# Mutations at a nanobody interface with a Frankiaceae carrier domain-containing protein

The target is a carrier domain-containing protein from Frankiaceae.

Target sequence: MSQQVEDIEIFIIDIVSQRLEVPVEEIPSDAAIGSFGIDSFGAVEIAVALKNTYDVLFVAGEIGVDFTIADIAELAVEKLAQPVDVGA

Starting nanobody sequence: QVQLQESGGGLVQAGGSLRLSCAASGYTVSDRRNGWYRQAPGKEREFVAAIFRSGSTLYADSVKGRFTISRDNAKNTVYLQMNSLKPEDTAVYYCAALDFDEGLLVYWGQGTQVTVSS

Predicted complex (target, then binder):
């Protein structure tokens, strides 16, 4: 897992911790955000925070409540990074 | 070493269906984010569908409701079920695997041609 993915995961965990008023240790990165109380408004809040901090842009509704924090972080890195193409 | 081999392309009439397969070796399909991309003549390669390590999926707006990405971990294979095909879906379809371990590496298959006649 790249440092950039880990950094973004930690950032999202902090946002979720503040919104839900629970310690960061109770927030799983590998469970659907809907399963621990994030609704569609919470998903928008995460997208806005990522835009403001990382300048990453999400299409409306792109982050579903079935996504994990890990999924969101990887999607964010996919949008930010310069990919290196490796042919099969 | 990672290898991806697409199959299942061909000629189909509009309204028809095809299922593309992407046989993977050198990694386990559930350990990486996998996806399908396509490139029509004279156009840039575009995103079609993704399946994340978690199993969550994402689709381009142009294919939502018609295409379904899935995977079979026992066969180490990723699928794209394409229903209600349109001439606009005509393209070379590429399977890709994304690796985030040290930056972003994208492994590409060789592609499979899909042609949808009206």
């Amino acid at each position: 897992m790249s440092q950039q993915v880990e950094d973004i995961e930690i950032f999202i965990i902090d946002i979720v911790s503040q919104r839900l008023e629970v310690p960061v240790e109770e927030i799983p990165s590998d469970a659907a955000i809907g399963s621990f109380g994030i609704d569609s408004f919470g998903a928008v809040e995460i997208a806005v925070a990522l835009k403001n901090t990382y300048d990453v842009l999400f299409v409306a509704g792109e982050i579903g409540v079935d996504f994990t924090i890990a999924d969101i972080a990887e999607l964010a890195v996919e949008k930010l990074a310069q990919p290196v193409d490796v042919g099969a | 070493q990672v290898q991806l081999q697409e199959s299942g392309g061909g000629l189909v009439q509009a309204g028809g269906s095809l299922r593309l397969s992407c046989a993977a070796s050198g990694y386990t399909v559930s350990d990486r984010r996998n996806g399908w991309y396509r490139q029509a003549p004279g156009k840039e390669r575009e995103f079609v569908a993704a399946i994340f390590r978690s199993g969550s999926t994402l689709y381009a707006d142009s294919v939502k409701g018609r295409f379904t990405i899935s995977r079979d971990n026992a066969k180490n294979t990723v699928y794209l079920q394409m229903n209600s095909l349109k001439p606009e879906d005509t393209a070379v379809y590429y399977c890709a695997a994304l690796d985030f371990d040290e930056g972003l590496l994208v492994y590409w298959g060789q592609g499979t041609q899909v042609t949808v006649s009206s």

Structures and outcomes alike were computed from modelled interfaces, not measured by experiment.

## CDR3 beside the target's last strand, and CDR2 beside its helices

The first design carried L105I, a mutation in the nanobody's CDR3 loop (residues are numbered sequentially along each chain). In the starting design, Leu105 packed against Val84 of the target, on the strand near its C-terminus. The mutation exchanged one hydrophobic side chain for another of equal size but different branching.

Target engagement was predicted to improve relative to the starting design, so L105I became the best design so far. The contacts do not explain the gain. Ile105 only grazed the target's Val84 and Val86, and the side chain of the binder's Asp101 lost its hydrogen bond to the backbone of Met1.

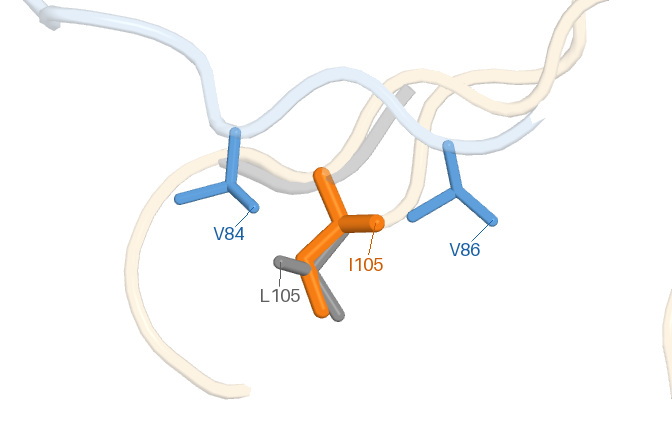
Close-up of L105I near target residues Val84 and Val86, with the old side chain in gray, the new one in orange and the target's residues in blue. Throughout, dashed lines are the polar contacts of just the one model drawn; the text goes by what most predictions agree on, which may be fewer bonds.

The next design added F52Y in CDR2. Phe52 of the binder lay against the target's Phe67, Asp71 and Leu75, a largely hydrophobic patch. Tyrosine keeps the aromatic ring but adds a hydroxyl group.

The F52Y variant was predicted to bind far more weakly than the best design so far, and it was set aside. The model reached no binding pose it could trust, so no new contacts can be read. One possible reason is that the added polar group sat poorly beside Phe67 and Leu75.

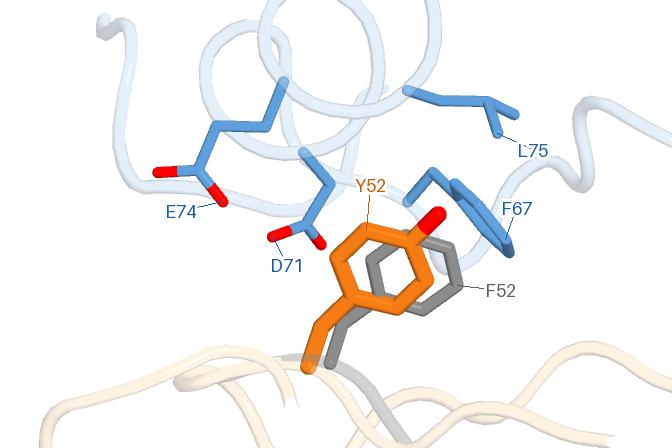
Close-up of F52Y with target residues Phe67, Asp71, Glu74 and Leu75.

## The length of the CDR3 loop

Two CDR3 mutations came together in F100L + I105L. Phe100 packed on the target's Val5, Glu74, Val77 and Glu78, while Ile105 lightly touched Val84 and Val86. The first mutation replaced an aromatic ring with a smaller aliphatic chain; the second restored the starting residue at position 105.

The predicted effect was strongly unfavorable for binding, and neither mutation was kept. The modelled complex was too uncertain to show what the new leucines touched. Since Leu105 was already present in the starting design, which did hold a pose, the loss of the Phe100 ring is the likelier cause.

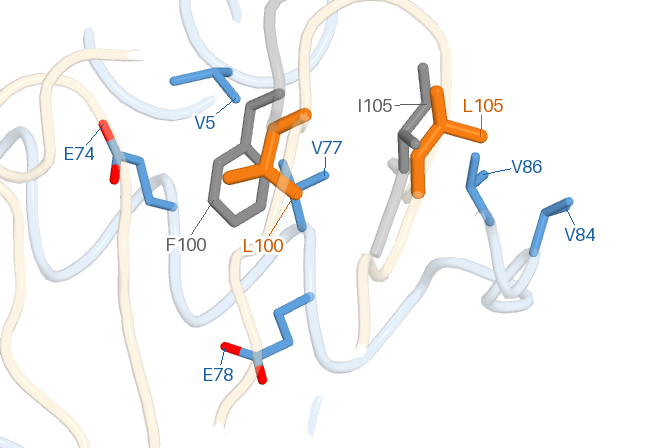
Close-up of F100L + I105L with target residues Val5, Glu74, Val77, Glu78, Val84 and Val86.

L104V was tried next. Leu104 packed on the target's Glu78, Ala81 and Pro83, and its backbone paired with that of Val84. Valine is also hydrophobic, but its side chain is one carbon shorter.

Basically, L104V pushed predicted binding sharply downward, and Leu104 stayed. Val104 kept its packing on Ala81 and Pro83 and its backbone hydrogen bond to Val84, but no longer reached Glu78. The neighboring Ile105 gained packing on Val86. The smaller side chain probably filled its space less well, though so large a drop is more than these contacts account for.

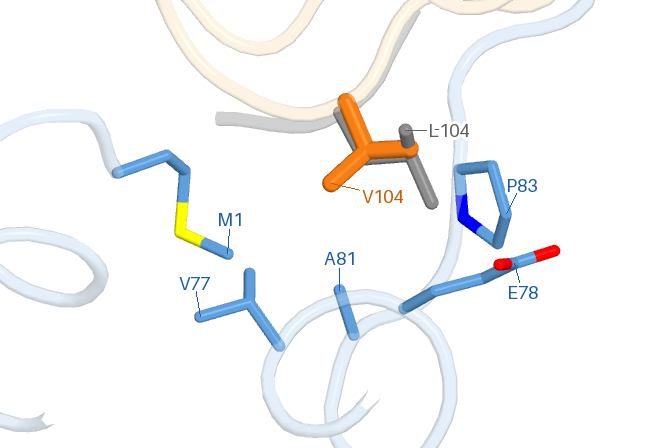
Close-up of L104V with target residues Met1, Val77, Glu78, Ala81 and Pro83.

D101E changed a residue near the target's N-terminus. Asp101 made a backbone-to-backbone hydrogen bond with Ser2 of the target. Glutamate carries the same negative charge on a side chain one carbon longer.

Target engagement was predicted to be comparable to that of the best design so far, which remained unchanged. Glu101 kept the hydrogen bond with Ser2. Because that bond runs through the backbone, it probably depended little on which acidic side chain was present.

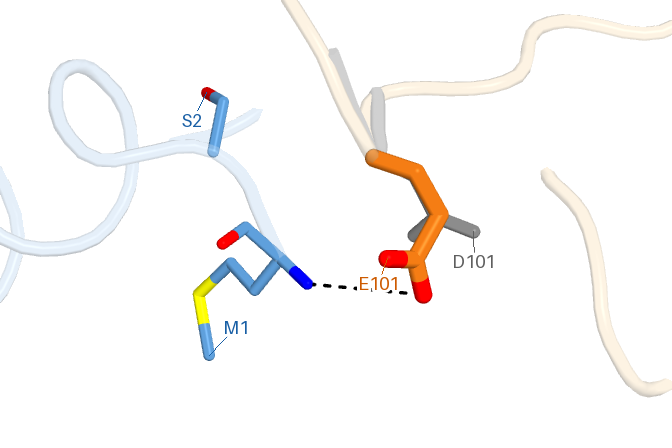
Close-up of D101E with target residues Met1 and Ser2.

The following design carried I105T. Ile105 made only light contact with the target's Val84 and Val86. Threonine is also branched close to the backbone, but it has a hydroxyl group where isoleucine has hydrocarbon.

The I105T variant was predicted to bind far more weakly than the best design so far, and Ile105 was retained. Thr105 held no lasting contact with the target. Nearby, Leu104 lost its packing on Pro83 and its backbone hydrogen bond with Val84, and Trp108 lost its hydrogen bond to Asp85. A more polar side chain was probably a poorer match for the two valines.

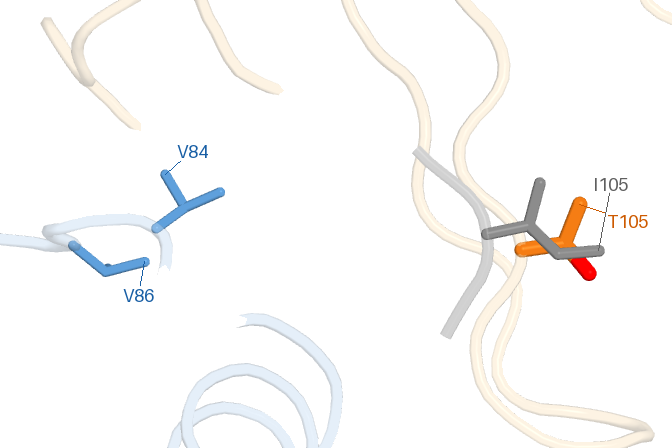
Close-up of I105T with target residues Val84 and Val86.

## The center of CDR2 and the end of CDR3

F52P placed a compact, rigid ring where Phe52 had packed on the target's Phe67, Asp71 and Leu75. Proline is fairly nonpolar, but it is smaller than phenylalanine and not aromatic.

The predicted effect was strongly unfavorable for binding, and the mutation was dropped. No dependable pose emerged, which leaves the contacts of Pro52 unknown. The likely cost was the broad aromatic surface that had covered Phe67 and Leu75.

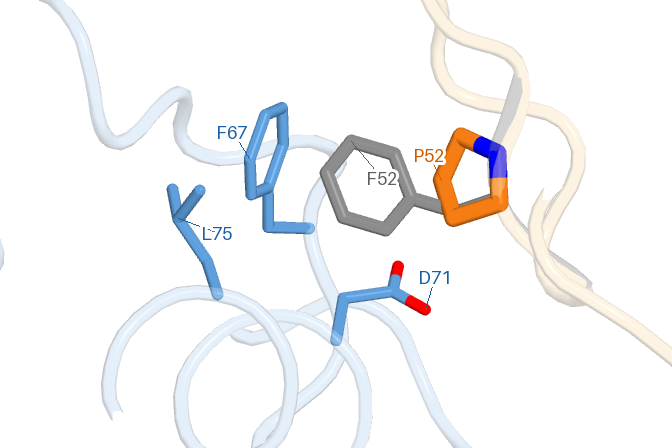
Close-up of F52P, laid onto the earlier design's pose, with target residues Phe67, Asp71 and Leu75.

Y107K moved to the end of CDR3, where Tyr107 packed on the target's Val86. The mutation replaced an aromatic side chain with a long, flexible and positively charged one.

Basically, Y107K pushed predicted binding sharply downward, and Tyr107 stayed. The model gave no trustworthy placement for the variant, so nothing can be said about where Lys107 went. A charged group in place of an aromatic ring was probably a poor partner for hydrophobic Val86.

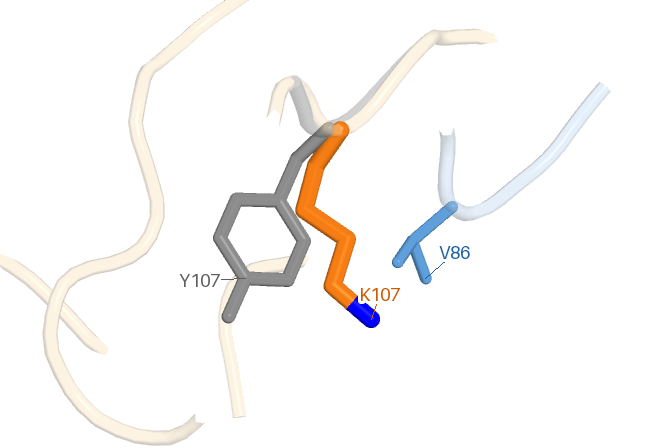
Close-up of Y107K, laid onto the earlier design's pose, with target residue Val86.

## The tip of CDR2

S54Y + D101E joined a CDR2 mutation to the CDR3 mutation already seen alone. Ser54 made a hydrogen bond to the target's Asp71, and Asp101 made its backbone hydrogen bond with Ser2. Tyrosine is far larger than serine and brings an aromatic ring along with its hydroxyl.

Target engagement was predicted to improve relative to the best design so far, and both mutations were carried forward. Tyr54 packed on Asp30, Thr68, Ala70 and Asp71 of the target, and its backbone made a hydrogen bond to Asp71. Phe52 and Arg53 both gained packing on Glu74, and the backbone of Arg53 also bonded to Asp71. In exchange, the side chain of Ser56 lost its hydrogen bond to the backbone of Asp66, and Glu101 only skimmed Met1 and Ser2. Since D101E alone had made little difference, the gain probably came mainly from the larger surface of Tyr54.

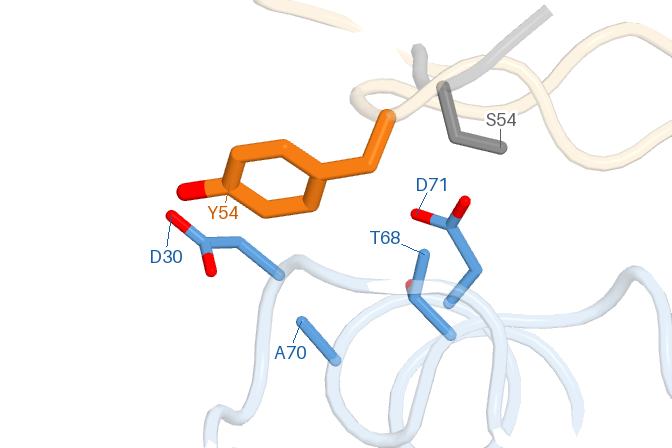
Close-up of S54Y with target residues Asp30, Thr68, Ala70 and Asp71.

Y54M + V106I tested two positions at once. Tyr54 had the contacts just described, while the backbone of Val106 paired with those of the target's Val84 and Val86. Methionine is long and hydrophobic but has no ring; isoleucine is one carbon larger than valine.

The Y54M + V106I variant was predicted to bind far more weakly than the best design so far, and both mutations were dropped. Met54 kept no stable contact with the target. Phe52 lost its packing on Glu74 and Leu75, and Arg53 lost its backbone bond to Asp71. Ile106 kept both backbone partners and added packing on Pro83. The lost contacts cluster around position 54, which suggests that the missing ring mattered, but the pair cannot be separated with certainty.

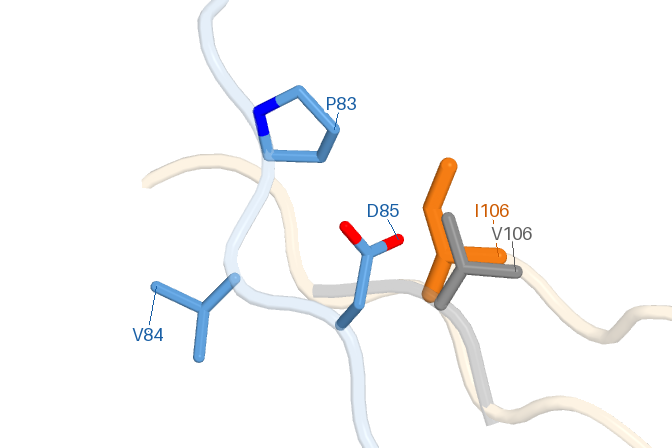
Close-up of V106I with target residues Pro83, Val84 and Asp85.

## Phe52 and Leu104 in the presence of Tyr54

F52Y was now modelled alongside Tyr54. In this setting Phe52 packed on the target's Phe67, Asp71, Glu74 and Leu75.

The predicted effect was unfavorable for binding, plainly though not drastically, and Phe52 was kept. This time the pose could be read. Tyr52 preserved all four packing contacts and gained a hydrogen bond to Glu78, while the binder's Trp108 lost its backbone hydrogen bond with Val86. The new bond evidently did not compensate in the prediction, perhaps because a polar hydroxyl remained a poor fit for this largely hydrophobic patch.

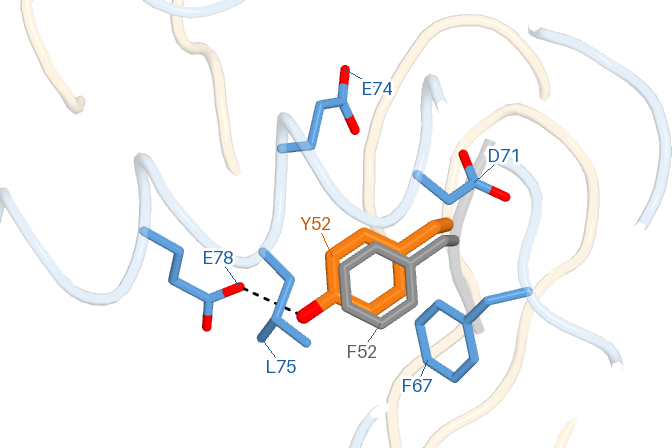
Close-up of F52Y beside target residues Phe67, Asp71, Glu74, Leu75 and Glu78.

F52V put a small, branched aliphatic side chain at the same position, in place of the ring that packed on Phe67, Asp71, Glu74 and Leu75.

Basically, F52V pushed predicted binding sharply downward, and it was not adopted. The model could not settle how the variant sat on the target. Valine is hydrophobic, so polarity was not the difficulty here; its small size and lack of an aromatic face are the more likely causes.

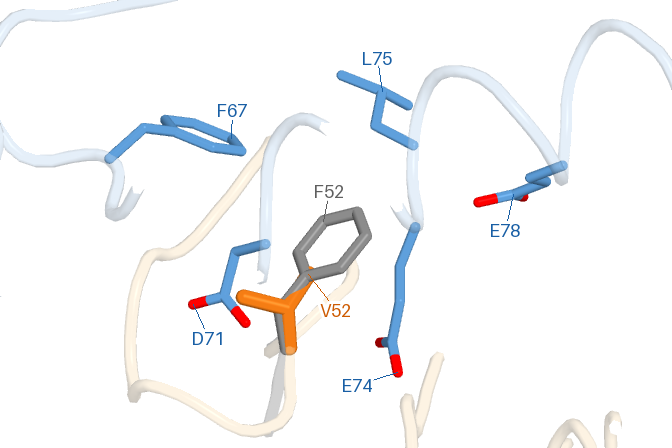
Close-up of F52V, laid onto the earlier design's pose, with target residues Phe67, Asp71, Glu74, Leu75 and Glu78.

L104P returned to CDR3. Leu104 packed on the target's Glu78, Ala81 and Pro83 and shared a backbone hydrogen bond with Val84. Proline offers a smaller, more rigid side chain.

Target engagement was predicted to be greatly reduced relative to the best design so far, and Leu104 remained. Pro104 still packed on Ala81 and Pro83 and kept the bond with Val84, but its contact with Glu78 was gone. Arg33, Ile105 and Val106 gained packing on Glu78, Val86 and Pro83 respectively, whereas Trp108 lost its backbone bond with Val86. Proline's compact ring was probably a poor substitute for leucine's longer chain.

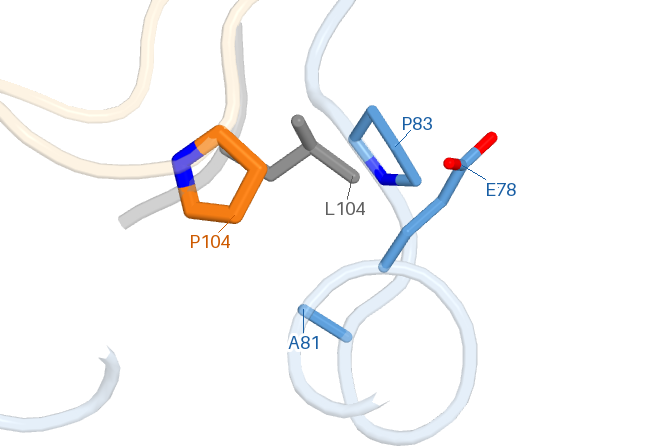
Close-up of L104P with target residues Glu78, Ala81 and Pro83.

L104I kept the size and hydrophobic character of Leu104 and moved only the branch point of the side chain. The contacts at stake were the same: Glu78, Ala81, Pro83 and the backbone of Val84.

The L104I variant was predicted to bind far more weakly than the best design so far, and it was rejected. Yet Ile104 retained every one of those contacts and added Val77, and Ile105 gained packing on Val86. The one recorded loss was the hydrogen bond from the backbone of Phe100 to Ser2. The contacts do not explain so large a drop; side-chain shape may matter here as well as size.

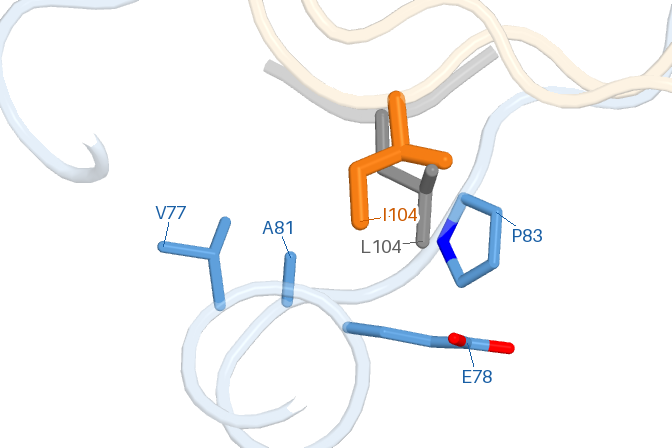
Close-up of L104I with target residues Val77, Glu78, Ala81 and Pro83.

## The edge of CDR2 and the CDR1 arginine

T57L altered a CDR2 residue at the margin of the interface. Thr57 barely met the target's Phe67. Leucine is larger and lacks threonine's hydroxyl.

The predicted effect was favorable for binding, and T57L joined the best design so far. Leu57 touched Phe67 as lightly as threonine had, and elsewhere Leu104 lost its packing on Glu78. The contacts therefore offer no clear explanation for the gain.

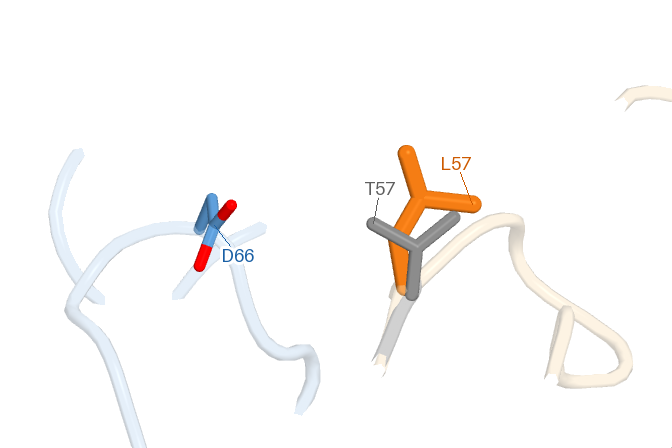
Close-up of T57L with target residue Asp66.

Y54H replaced the tyrosine that packed on the target's Asp30, Thr68, Ala70 and Asp71 and bonded to Asp71 through its backbone. Histidine is aromatic too, but smaller and more polar.

Basically, Y54H pushed predicted binding sharply downward, and Tyr54 was kept. His54 still met Asp30 and Thr68 but lost Ala70 and Asp71, including the backbone bond. Phe52 and Arg53 lost their packing on Glu74, and Arg53 its backbone bond to Asp71. New hydrogen bonds from Arg45 to the backbone of Ala88, from Ser56 to the backbone of Asp66, and between the backbones of Glu101 and Ser2 did not make up the difference. The smaller ring probably covered too little of the surface.

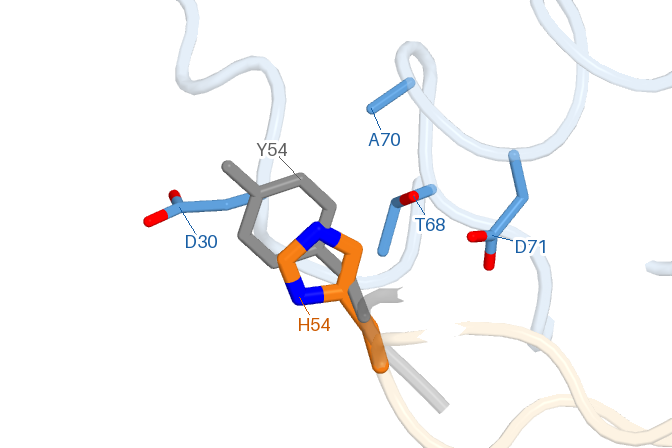
Close-up of Y54H with target residues Asp30, Thr68, Ala70 and Asp71.

R33F removed a positive charge from CDR1. Arg33 formed a salt bridge with the target's Glu78, which phenylalanine cannot do.

Target engagement was predicted to be greatly reduced relative to the best design so far, and Arg33 stayed. With no reliable pose, the surroundings of Phe33 remain unknown. Leaving the negative charge of Glu78 without its partner is the probable reason.

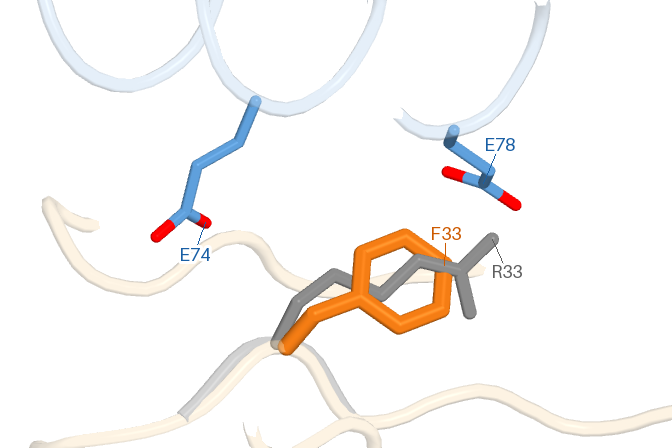
Close-up of R33F, laid onto the earlier design's pose, with target residues Glu74 and Glu78.

Y54S + V106R restored serine at position 54 and placed a positive charge at position 106. Tyr54 had its broad packing around Asp71, and Val106 its backbone hydrogen bonds with Val84 and Val86.

The Y54S + V106R variant was predicted to bind far more weakly than the best design so far, and neither mutation was kept. Ser54 retained only a hydrogen bond to Asp71. Arg106 kept the backbone bonds, packed on Pro83 and formed a salt bridge with Asp85. Arg45 and Ser56 gained hydrogen bonds to the backbones of Ala88 and Asp66, while Phe52 and Arg53 lost their packing on Glu74, and Arg53 its backbone bond to Asp71. The loss of tyrosine's packing probably contributed, but the share due to V106R is unknown.

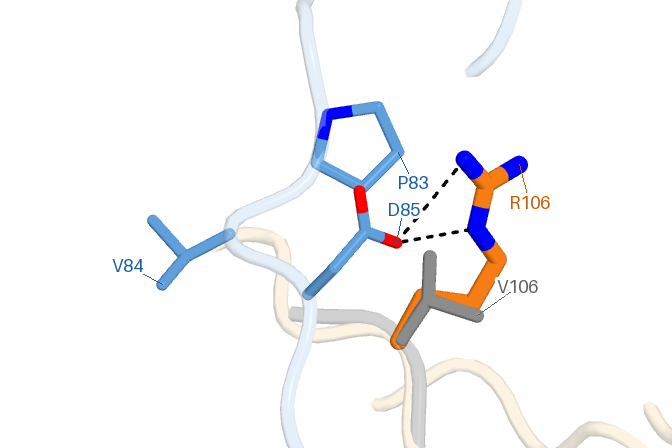
Close-up of V106R with target residues Pro83, Val84 and Asp85.

Y54L replaced the same tyrosine, with its contacts to Asp30, Thr68, Ala70 and Asp71, by a hydrophobic side chain that has neither ring nor hydroxyl.

The predicted effect was strongly unfavorable for binding, and Tyr54 stayed in place. The variant's position on the target was too uncertain to interpret. Hydrophobicity alone was probably not enough at this partly polar site.

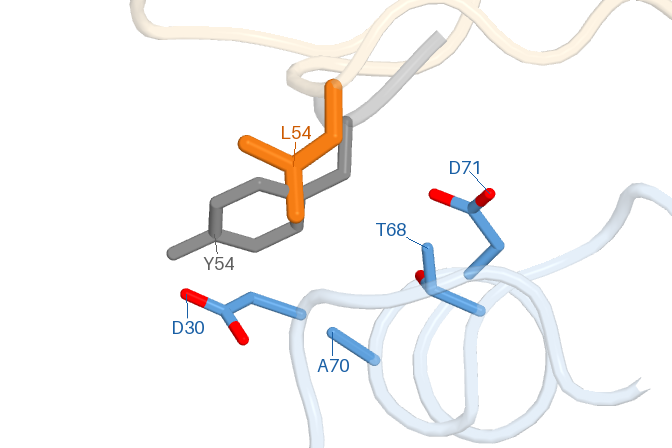
Close-up of Y54L with target residues Asp30, Thr68, Ala70 and Asp71.

## The final interface

The overall best was the design carrying L105I + S54Y + D101E + T57L, predicted to bind far better than the starting nanobody.

Final nanobody sequence: QVQLQESGGGLVQAGGSLRLSCAASGYTVSDRRNGWYRQAPGKEREFVAAIFRYGSLLYADSVKGRFTISRDNAKNTVYLQMNSLKPEDTAVYYCAALDFEEGLIVYWGQGTQVTVSS

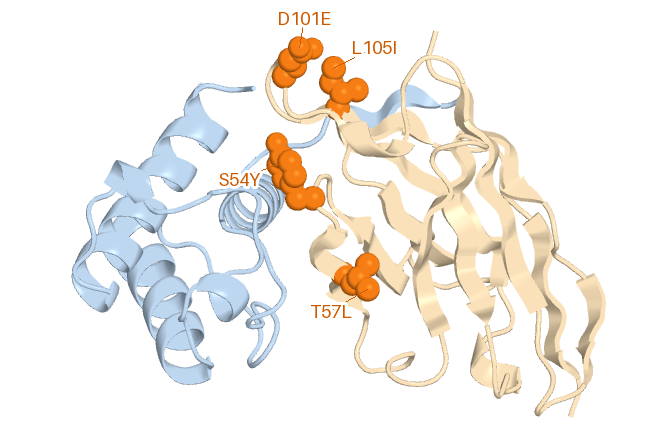
The whole final complex, with the target in pale blue, the nanobody in pale orange and the side chains that differ from the start shown as orange spheres.

## What this target wants from a binder

The predictions favor a binder that covers the target's helical face with CDR2 and lines its last strand with CDR3. At position 52 they favor phenylalanine, a flat hydrophobic ring against Phe67 and Leu75; tyrosine, valine and proline all fared worse. At position 54 they favor tyrosine, which spreads over Asp30, Thr68, Ala70 and Asp71. Histidine and leucine did much worse there, as did methionine and serine, though those two were tested only alongside changes at position 106.

Position 33 appears to need a positive charge facing Glu78. Position 100 probably needs a large aromatic ring among Val5, Val77 and the neighboring glutamates, although its one replacement was tested in a pair.

Along the strand, the predictions favor leucine at 104, with even close hydrophobic relatives disfavored; isoleucine at 105, with threonine disfavored; and tyrosine rather than lysine at 107. Position 106 remains unresolved, since it was never changed alone. Position 101 accepts either acidic residue, and leucine at 57 helps for reasons the contacts do not show.

The main things to avoid are shrinking the aromatic side chains, placing polar or charged groups against the hydrophobic patches, and assuming that an added contact means stronger binding. Both F52Y and L104I gained contacts and were still predicted to bind less well.